Side-chain swaps in a minibinder against an archaeal universal stress protein

The target was a universal stress protein from Archaea. The modelled site spanned several helices and the loops beside them, mixing nonpolar patches with charged side chains and exposed backbone.

Target sequence: MYKRILIATDGSEKSKAAAKEGMELAKALGAQVIALNVVNEVVIASAVRQLGSDRKDVEARLKAAGEKAVEELKSMGASAGVNIDTVVRIGAPATAIIDTAGAEKADLIVVGSHGESGATKLLIGSVAQKVLYWATIPVLVVR

Starting design, a helical minibinder of 86 residues: NITEIIDKIAGMLVEILSSTKDSKTQSNINEMQSLIGDVEEDPDGAEERIEEMKEKASELPAEYAKKLSSLLDELEEAVKEAKKNQ

Predicted complex (target, then binder):
């Protein structure tokens, strides 16, 4: 069924919960996992404008946070018996997710949703909406 | 304007992320960074994203929460004003 699963994380607790669901699926299927964090280039640009800092410095700080996020998933996977490779990219999140899925030959993309507090409405973030619209492989959106 | 407020929020989020080792604070900052990107991408859903960011900001240590909540209040007002002019 699925053999290579791309799990996108932004490092939030909600995305970790989504990643856990994806890892359980990967374990059940004997699939490999690629954990991806995308550093949003728009957020980099906004922070550079505000701080007046060297862009390379802002990039390094945000990449370090992204690397920590995917390494945390790798550790969770190792504890669960799931092989996880980690990737950090800078770019537009939905595009980077799609491009990385292609480059890694993933056959499933797992993303979390940015839902509202409470249970009354599913709020799918713009990244998840774009991934659903553009992807040519199955997408699992975890609430 | 909305862009200037977003820049202030983005800059503050990077500074907090660089100064903290607390994993809960890091997680809240990461989520708010995702949400601030969504505010620009989906103006119709911006108020809901801002409210979610305010909830996350209230969970931060007090030294960060007050300043960030103030900027988020400014952003919310700016978004509401922009919608009235459409």
């Amino acid at each position: 069924m699925y053999k290579r699963i791309l799990i996108a994380t932004d490092g939030s607790e909600k995305s970790k919960a989504a990643a856990k669901e994806g890892m359980e699926l990967a374990k059940a299927l004997g699939a490999q996992v690629i954990a991806l964090n995308v550093v949003n280039e728009v957020v980099i640009a906004s922070a550079v404008r505000q701080l007046g800092s060297d862009r390379k410095d802002v990039e390094a700080r945000l990449k370090a946070a992204g690397e920590k996020a995917v390494e945390e998933l790798k550790s969770m996977g190792a504890s669960a018996g799931v092989n996880i490779d980690t990737v950090v990219r800078i770019g537009a999140p939905a595009t980077a997710i799609i491009d990385t899925a292609g480059a890694e030959k993933a056959d499933l993309i797992v993303v979390g949703s940015h839902g509202e507090s409470g249970a009354t409405k599913l709020l799918i973030g713009s990244v998840a909406q774009k991934v659903l619209y553009w992807a040519t492989i199955p997408v699992l959106v975890v609430r | 304007n909305i862009t200037e407020i977003i820049d202030k929020i983005a800059g503050m989020l990077v500074e907090i992320l660089s100064s903290t080792k607390d994993s809960k604070t890091q997680s809240n900052i990461n989520e708010m960074q995702s949400l601030i990107g969504d505010v620009e991408e989906d103006p119709d859903g911006a108020e809901e994203r801002i409210e979610e960011m305010k909830e996350k900001a209230s969970e931060l240590p007090a030294e960060y929460a007050k300043k960030l909540s103030s900027l988020l209040d400014e952003l919310e007002e700016a978004v509401k004003e922009a919608k009235k002019n459409q």

All structures and binding outcomes here were computed, with no laboratory measurement behind them. In the starting model, the binder's first helix lay against the target's helical surface, with Val14 among target Ala47, Leu51, Arg61 and Leu62. Its second helix made mostly polar contacts, reaching target Asp10 to Glu13, Lys68, Ser126 and Lys130. At each step, swaps chosen by a script were applied to the working design, the best one so far, and the result was compared with it.

Step 1. E41R, applied to the starting design, yielded a looser predicted binder. Binder Glu41, on the second helix, had touched target Ser126 and formed a salt bridge with target Lys130. Arginine lost both contacts and put a positive charge beside the lysine, probably turning attraction into repulsion. Glu41 stayed.

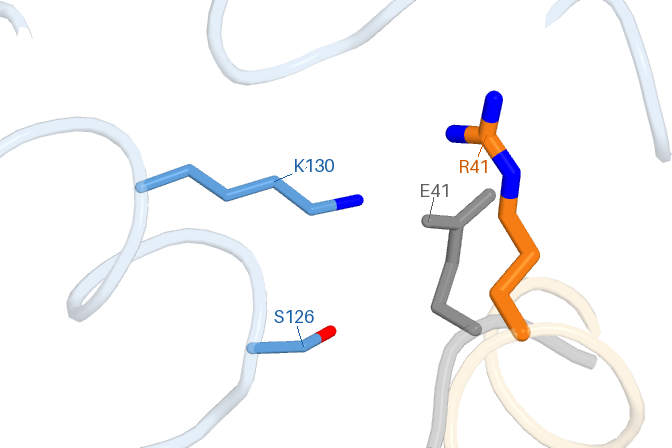
E41R beside target Ser126 and Lys130, with the old side chain in gray, the new one in orange and target residues in blue. Throughout, dashed lines are the polar contacts of just the one model drawn; the text counts only contacts that most of the models share.

Step 2. The computed result for S19K was essentially unaltered binding. Neither serine nor lysine at this first-helix position held a lasting contact with the target, so the added charge had no evident partner. Elsewhere, binder Glu48 came against target Thr120. The swap was not kept.

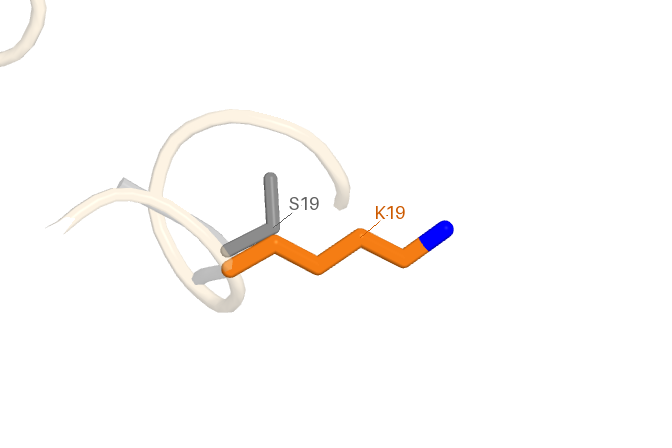
S19K, with no target residue near enough to draw.

Step 3. The E48L variant, set against the working design, was predicted to be a roughly equivalent binder. Glu48, on the binder's third helix, had only grazed target Glu116 and Lys121, whereas leucine rested against target Ala119 and Leu123. These nonpolar neighbours suited leucine chemically but brought no clear gain, and Glu48 remained.

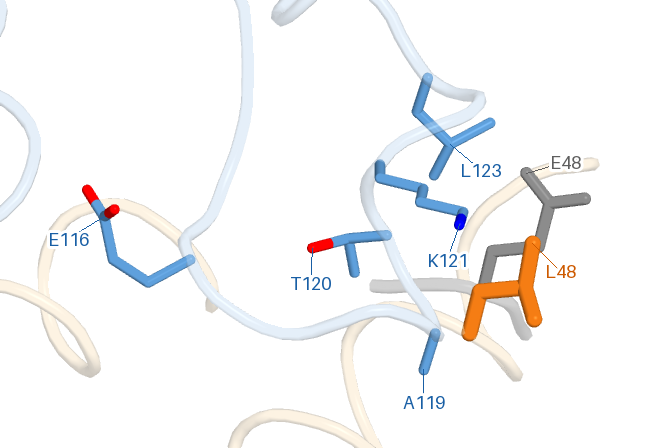
E48L with target Glu116, Ala119, Thr120, Lys121 and Leu123.

Step 4. V14I and E31D, applied together, yielded a far looser binder in the prediction. Binder Val14 had sat among target Ala47, Leu51, Arg61 and Leu62, and Glu31, on the second helix, had met target Ser12. The variant could not be placed reliably on the target, leaving its new contacts unknown. Isoleucine may have crowded a snug patch, or the shorter aspartate may have fallen short of its partner, but neither was tested alone. Both were dropped.

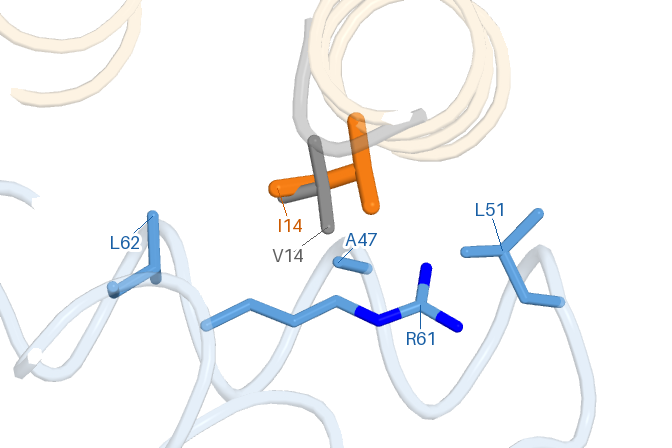
V14I with target Ala47, Leu51, Arg61 and Leu62.

Step 5. For S18T, computed binding was about the same. Ser18, on the binder's first helix, had brushed target Arg61, and threonine, with its extra methyl group, made fuller contact. Meanwhile binder Val14 lost touch with target Ala47, so the small changes may have offset each other. Ser18 stayed.

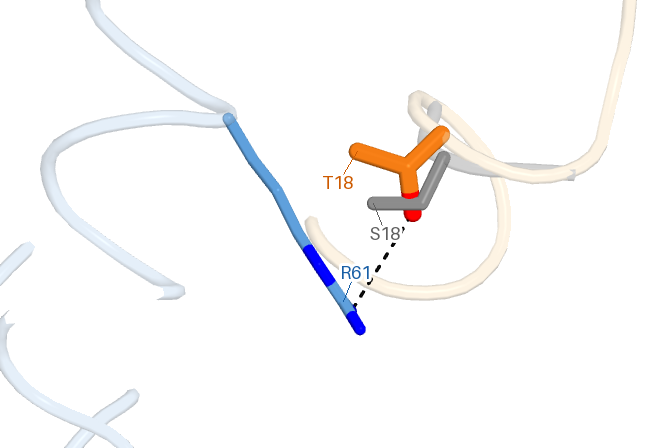
S18T beside target Arg61.

Step 6. The E40A variant, set against the working design, was a stronger predicted binder. This second-helix position only skimmed target Val42 before and after, and binder Val14 lost its contact with target Ala47, so the contacts did not explain the gain. One possibility was that removing a charge near a nonpolar side chain helped. E40A was carried forward.

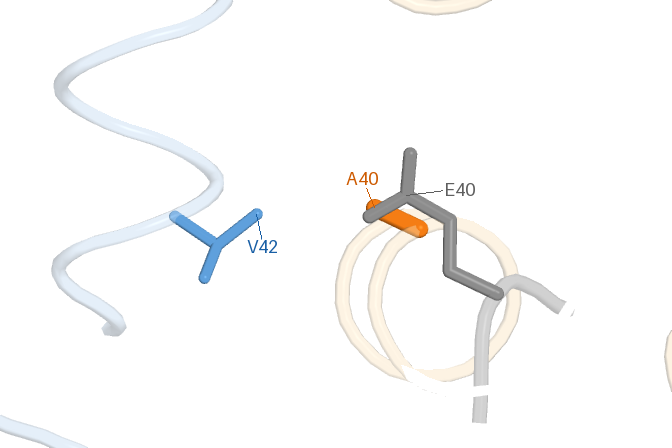
E40A beside target Val42.

Step 7. S18E, applied to the new working design, was predicted to yield a looser binder. Where binder Ser18 had scarcely reached target Arg61, glutamate lay against it and formed a salt bridge. That apparently favorable pairing did not account for the loss, though exposed salt bridges often repay little of the cost of immobilizing and partly dehydrating their side chains. The swap was discarded.

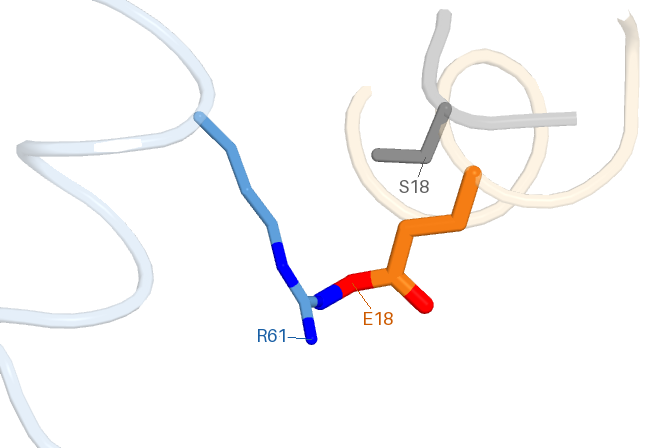
S18E beside target Arg61.

Step 8. Computation gave tighter binding for R49Y. Arg49, on the binder's third helix, had made only glancing contact with target Ser126, while tyrosine settled against target Leu123 and Gly125. Binder Asp38 also gained contact with target Gly125 and hydrogen bonds to target His114 and the Ser126 backbone. The aromatic ring probably suited the leucine and glycine surface better than a flexible, charged chain did, and may have helped seat the second helix. R49Y joined E40A in the working design.

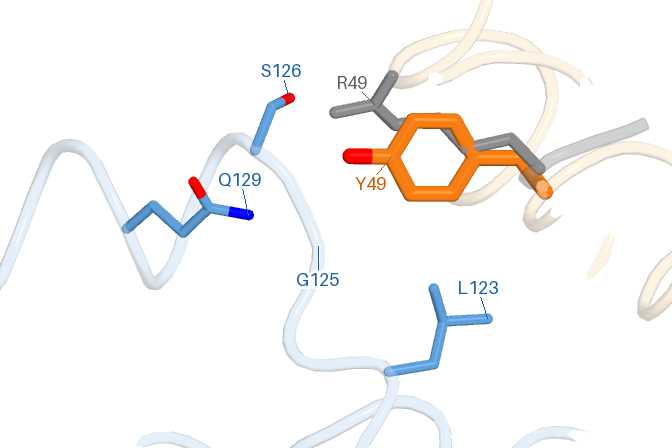
R49Y with target Leu123, Gly125, Ser126 and Gln129.

Step 9. The N30G variant was modelled as a weaker binder than the working design. Asn30, on the binder's second helix, had rested against target Gly11 and hydrogen-bonded to its backbone. Glycine made only faint contact with target Asp10, and a new bond from binder Ser27 to the target Gly11 backbone evidently did not compensate. Glycine also tends to destabilize helices, which may have added to the cost. Asn30 was retained.

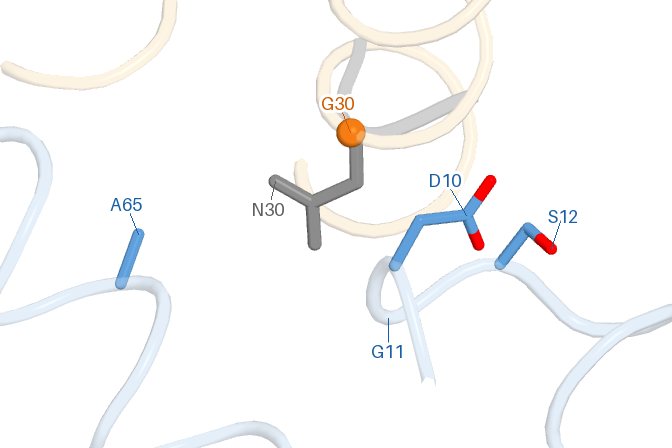
N30G with target Asp10, Gly11, Ser12 and Ala65.

Step 10. N30F and E63V, applied together, yielded a much looser predicted binder. Phenylalanine touched target Asp10, Gly11, Ser12 and Ala65 but could not supply the asparagine's hydrogen bond. Binder Ser34 lost its hydrogen bond and contact with target Asp10, and binder Tyr49 parted from target Gly125. Position 63, on the fourth helix, had no lasting target contact in either form. A bulky ring disturbing the fit along this polar loop was a plausible cause, although valine could have affected the binder's fold. Neither swap was kept.

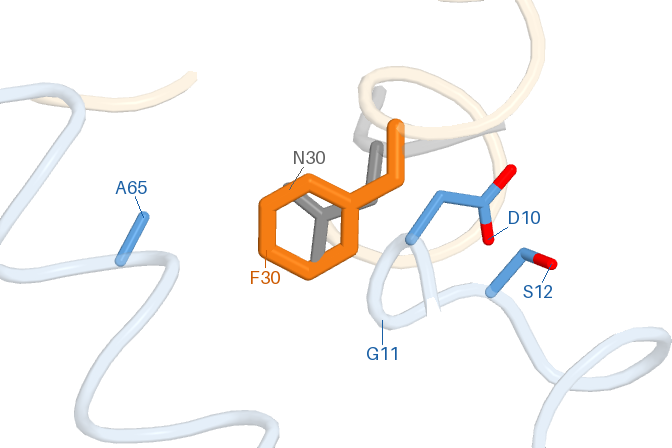
N30F with target Asp10, Gly11, Ser12 and Ala65.

Step 11. For K8Y with S27T, computed binding was far weaker. On the first helix, Tyr8 met target Gln50 as lysine had. On the second, Ser27 had hydrogen-bonded to the backbone of target Glu13, whereas threonine leaned on target Ser12 and Glu13 without that bond. Binder Asn30 and Asp38 lost their bonds to the backbone of target Gly11 and Ser126, respectively, although binder Asp42 gained contact with Ser126. The branched threonine may have displaced the helix, but its effect could not be separated from the tyrosine's. Both swaps were dropped.

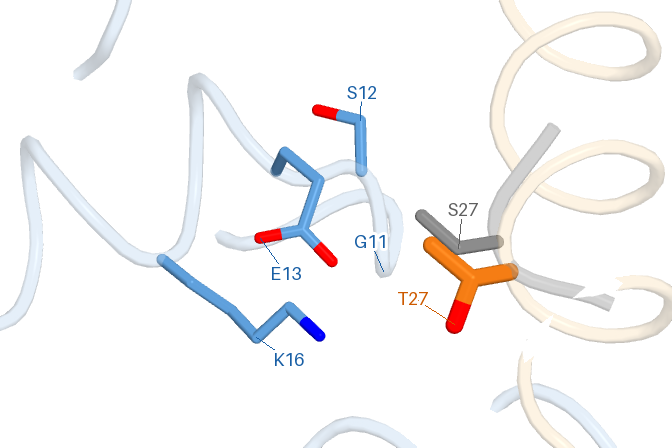
S27T with target Gly11, Ser12, Glu13 and Lys16.

Step 12. The S27Q variant, set against the working design, was a far weaker predicted binder. Glutamine still hydrogen-bonded to target Glu13, but no longer to its backbone. Binder Asn30 came away from target Gly11 and binder Asp38 from target Gly125, while binder Asp42 again met target Ser126. Together with the threonine variant, this suggested that position 27 had little room for anything larger than serine, which stayed.

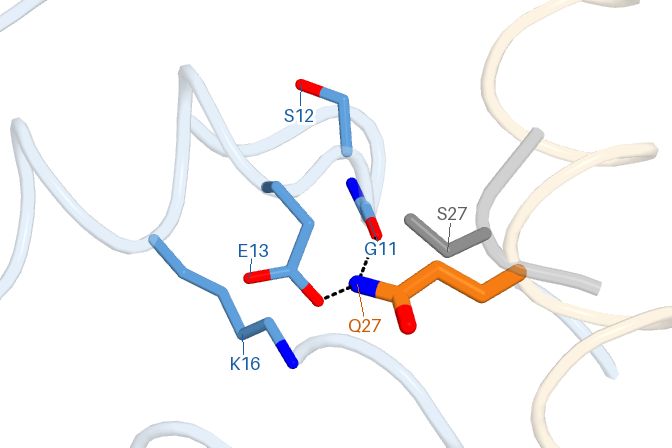
S27Q with target Gly11, Ser12, Glu13 and Lys16.

Step 13. Q26F yielded a binder predicted to be about equivalent to the working design. Gln26, on the binder's second helix, had hydrogen-bonded to target Lys68, and phenylalanine instead lay against target Ala65 and Lys68. Binder Val14 regained target Ala47, and binder Glu15 formed a salt bridge with target Arg61. The new contacts may simply have balanced the lost bond, and the swap was not adopted.

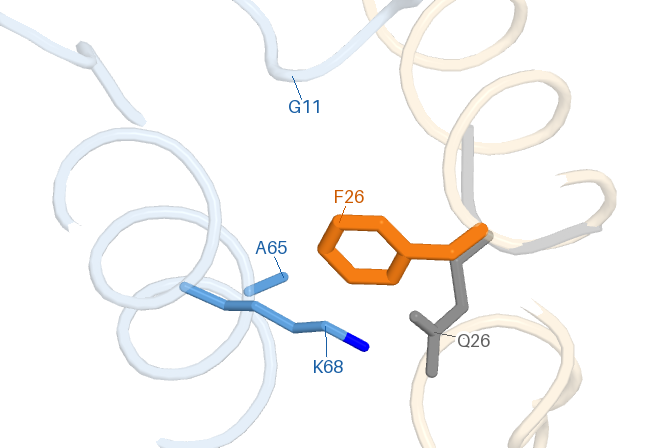
Q26F with target Gly11, Ala65 and Lys68.

Step 14. The computed result for Q26W with E52Y was tighter binding. Tryptophan gave up the glutamine's hydrogen bond and covered target Ala65, Lys68 and Ala69, where the alanines and the lysine's carbon chain offered a nonpolar surface. On the third helix, Glu52 had touched only target Leu123. Tyrosine kept that contact, extended along the target loop from His114 to Ser117 and hydrogen-bonded to the Gly115 backbone.

Elsewhere, binder Glu15 paired with target Arg61, binder Ser27 moved its bond from the backbone of target Glu13 to the side chain, and binder Asp38 let go of target His114 and Gly125. Broader coverage by the rings probably explained the gain, but neither could be credited alone. Both were carried forward.

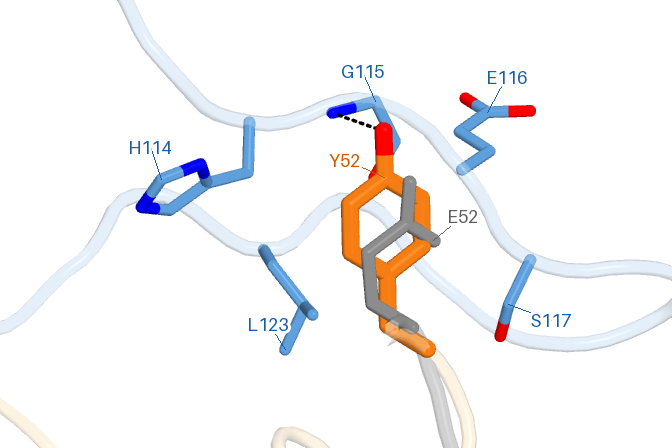
E52Y with target His114, Gly115, Glu116, Ser117 and Leu123.

Step 15. The G45N variant, set against this working design, was a comparable binder in the prediction. Position 45 lay in a binder loop and made no persistent target contact as either residue. Hydrogen bonds appeared from binder Asp38 to target His114 and the Ser126 backbone, and from binder Glu41 to target Asn40, without evident benefit. Gly45 stayed.

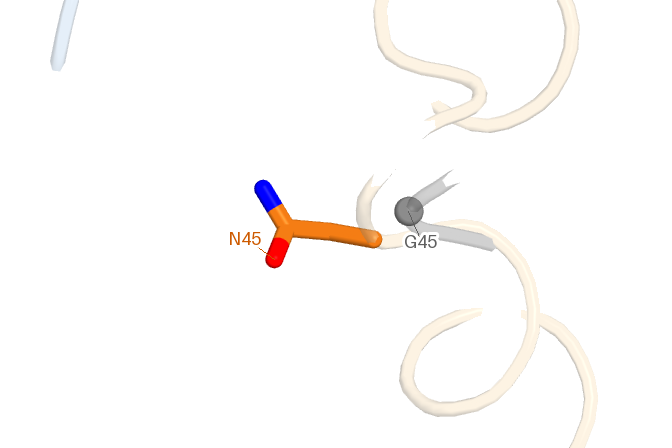
G45N, with no target residue near enough to draw.

Step 16. L17V and Y52M, applied together, yielded a binder modelled as about equal to the working design. Leu17, on the first helix, had rested on target Ala65, while the shorter valine hardly reached Ala65 or Leu62. Methionine kept contact with target His114, Ser117 and Leu123 but lost Gly115 and Glu116, and binder Asp38 gained bonds to target His114 and the Ser126 backbone. The tyrosine's hydrogen bond therefore seemed dispensable, at least in this combination. Neither swap was adopted.

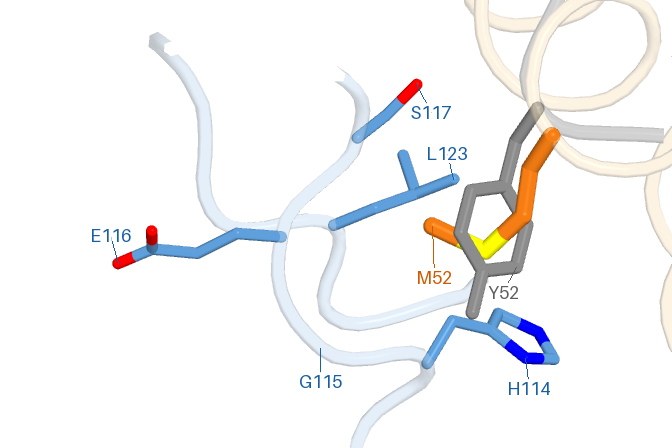
Y52M with target His114, Gly115, Glu116, Ser117 and Leu123.

Step 17. For N30G, now in the design carrying Trp26 and Tyr52, computed binding was again weaker. The asparagine's contact with target Gly11 gave way to a marginal one with target Asp10. Binder Ser27 and Asp38 gained hydrogen bonds, but binder Glu15 lost its salt bridge and Trp26 slipped from target Ala69. Asn30 had shown no hydrogen bond to the target in this working design, so lost packing or helix stability better fitted both glycine results. Asn30 stayed.

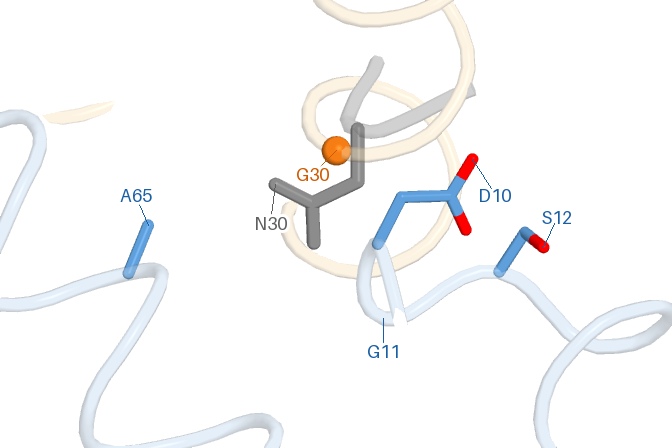
N30G with target Asp10, Gly11, Ser12 and Ala65.

The best design overall came from step 14 and carried Q26W, E40A, R49Y and E52Y. It was predicted to bind far better than the start, and its interface was modelled with confidence.

Final sequence: NITEIIDKIAGMLVEILSSTKDSKTWSNINEMQSLIGDVAEDPDGAEEYIEYMKEKASELPAEYAKKLSSLLDELEEAVKEAKKNQ

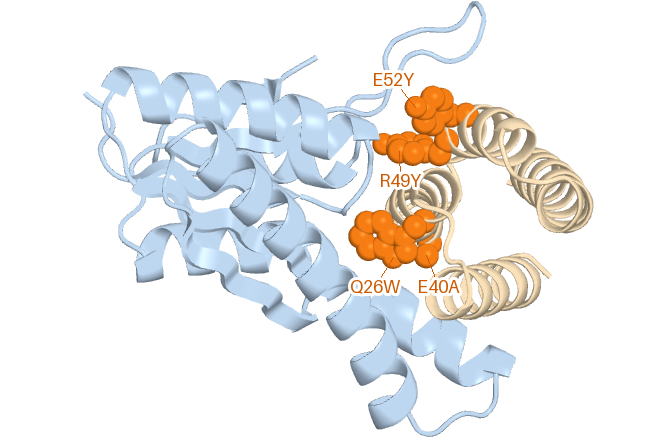
The whole final complex, with the target in pale blue, the binder in pale orange and side chains that differ from the start as orange spheres.

The predictions favored a binder with a polar second helix flanked by nonpolar and aromatic contacts. On the first helix, Ala10, Val14 and Leu17 covered the target's alanine and leucine surface, while Asp7 and Glu15 paired with target Arg49 and Arg61. On the second, the favored residues were a small serine at 27 and asparagine at 30 against target Gly11 to Glu13, alanine at 40, and an acid at 41 facing target Lys130. Binder Ser34 and Asp38 supplied hydrogen bonds but were never varied. Tyrosine at 49 was favored beside target Gly125, as was the combination of tryptophan at 26 and tyrosine at 52, although methionine at 52 was tolerated alongside L17V.

The predictions argued against arginine at 41, glutamate at 18, glycine at 30 and glutamine at 27, and against the pairs V14I with E31D, N30F with E63V, and K8Y with S27T. Added contacts alone did not assure better predicted binding, and every variant that altered binder position 27 or 30 fared worse.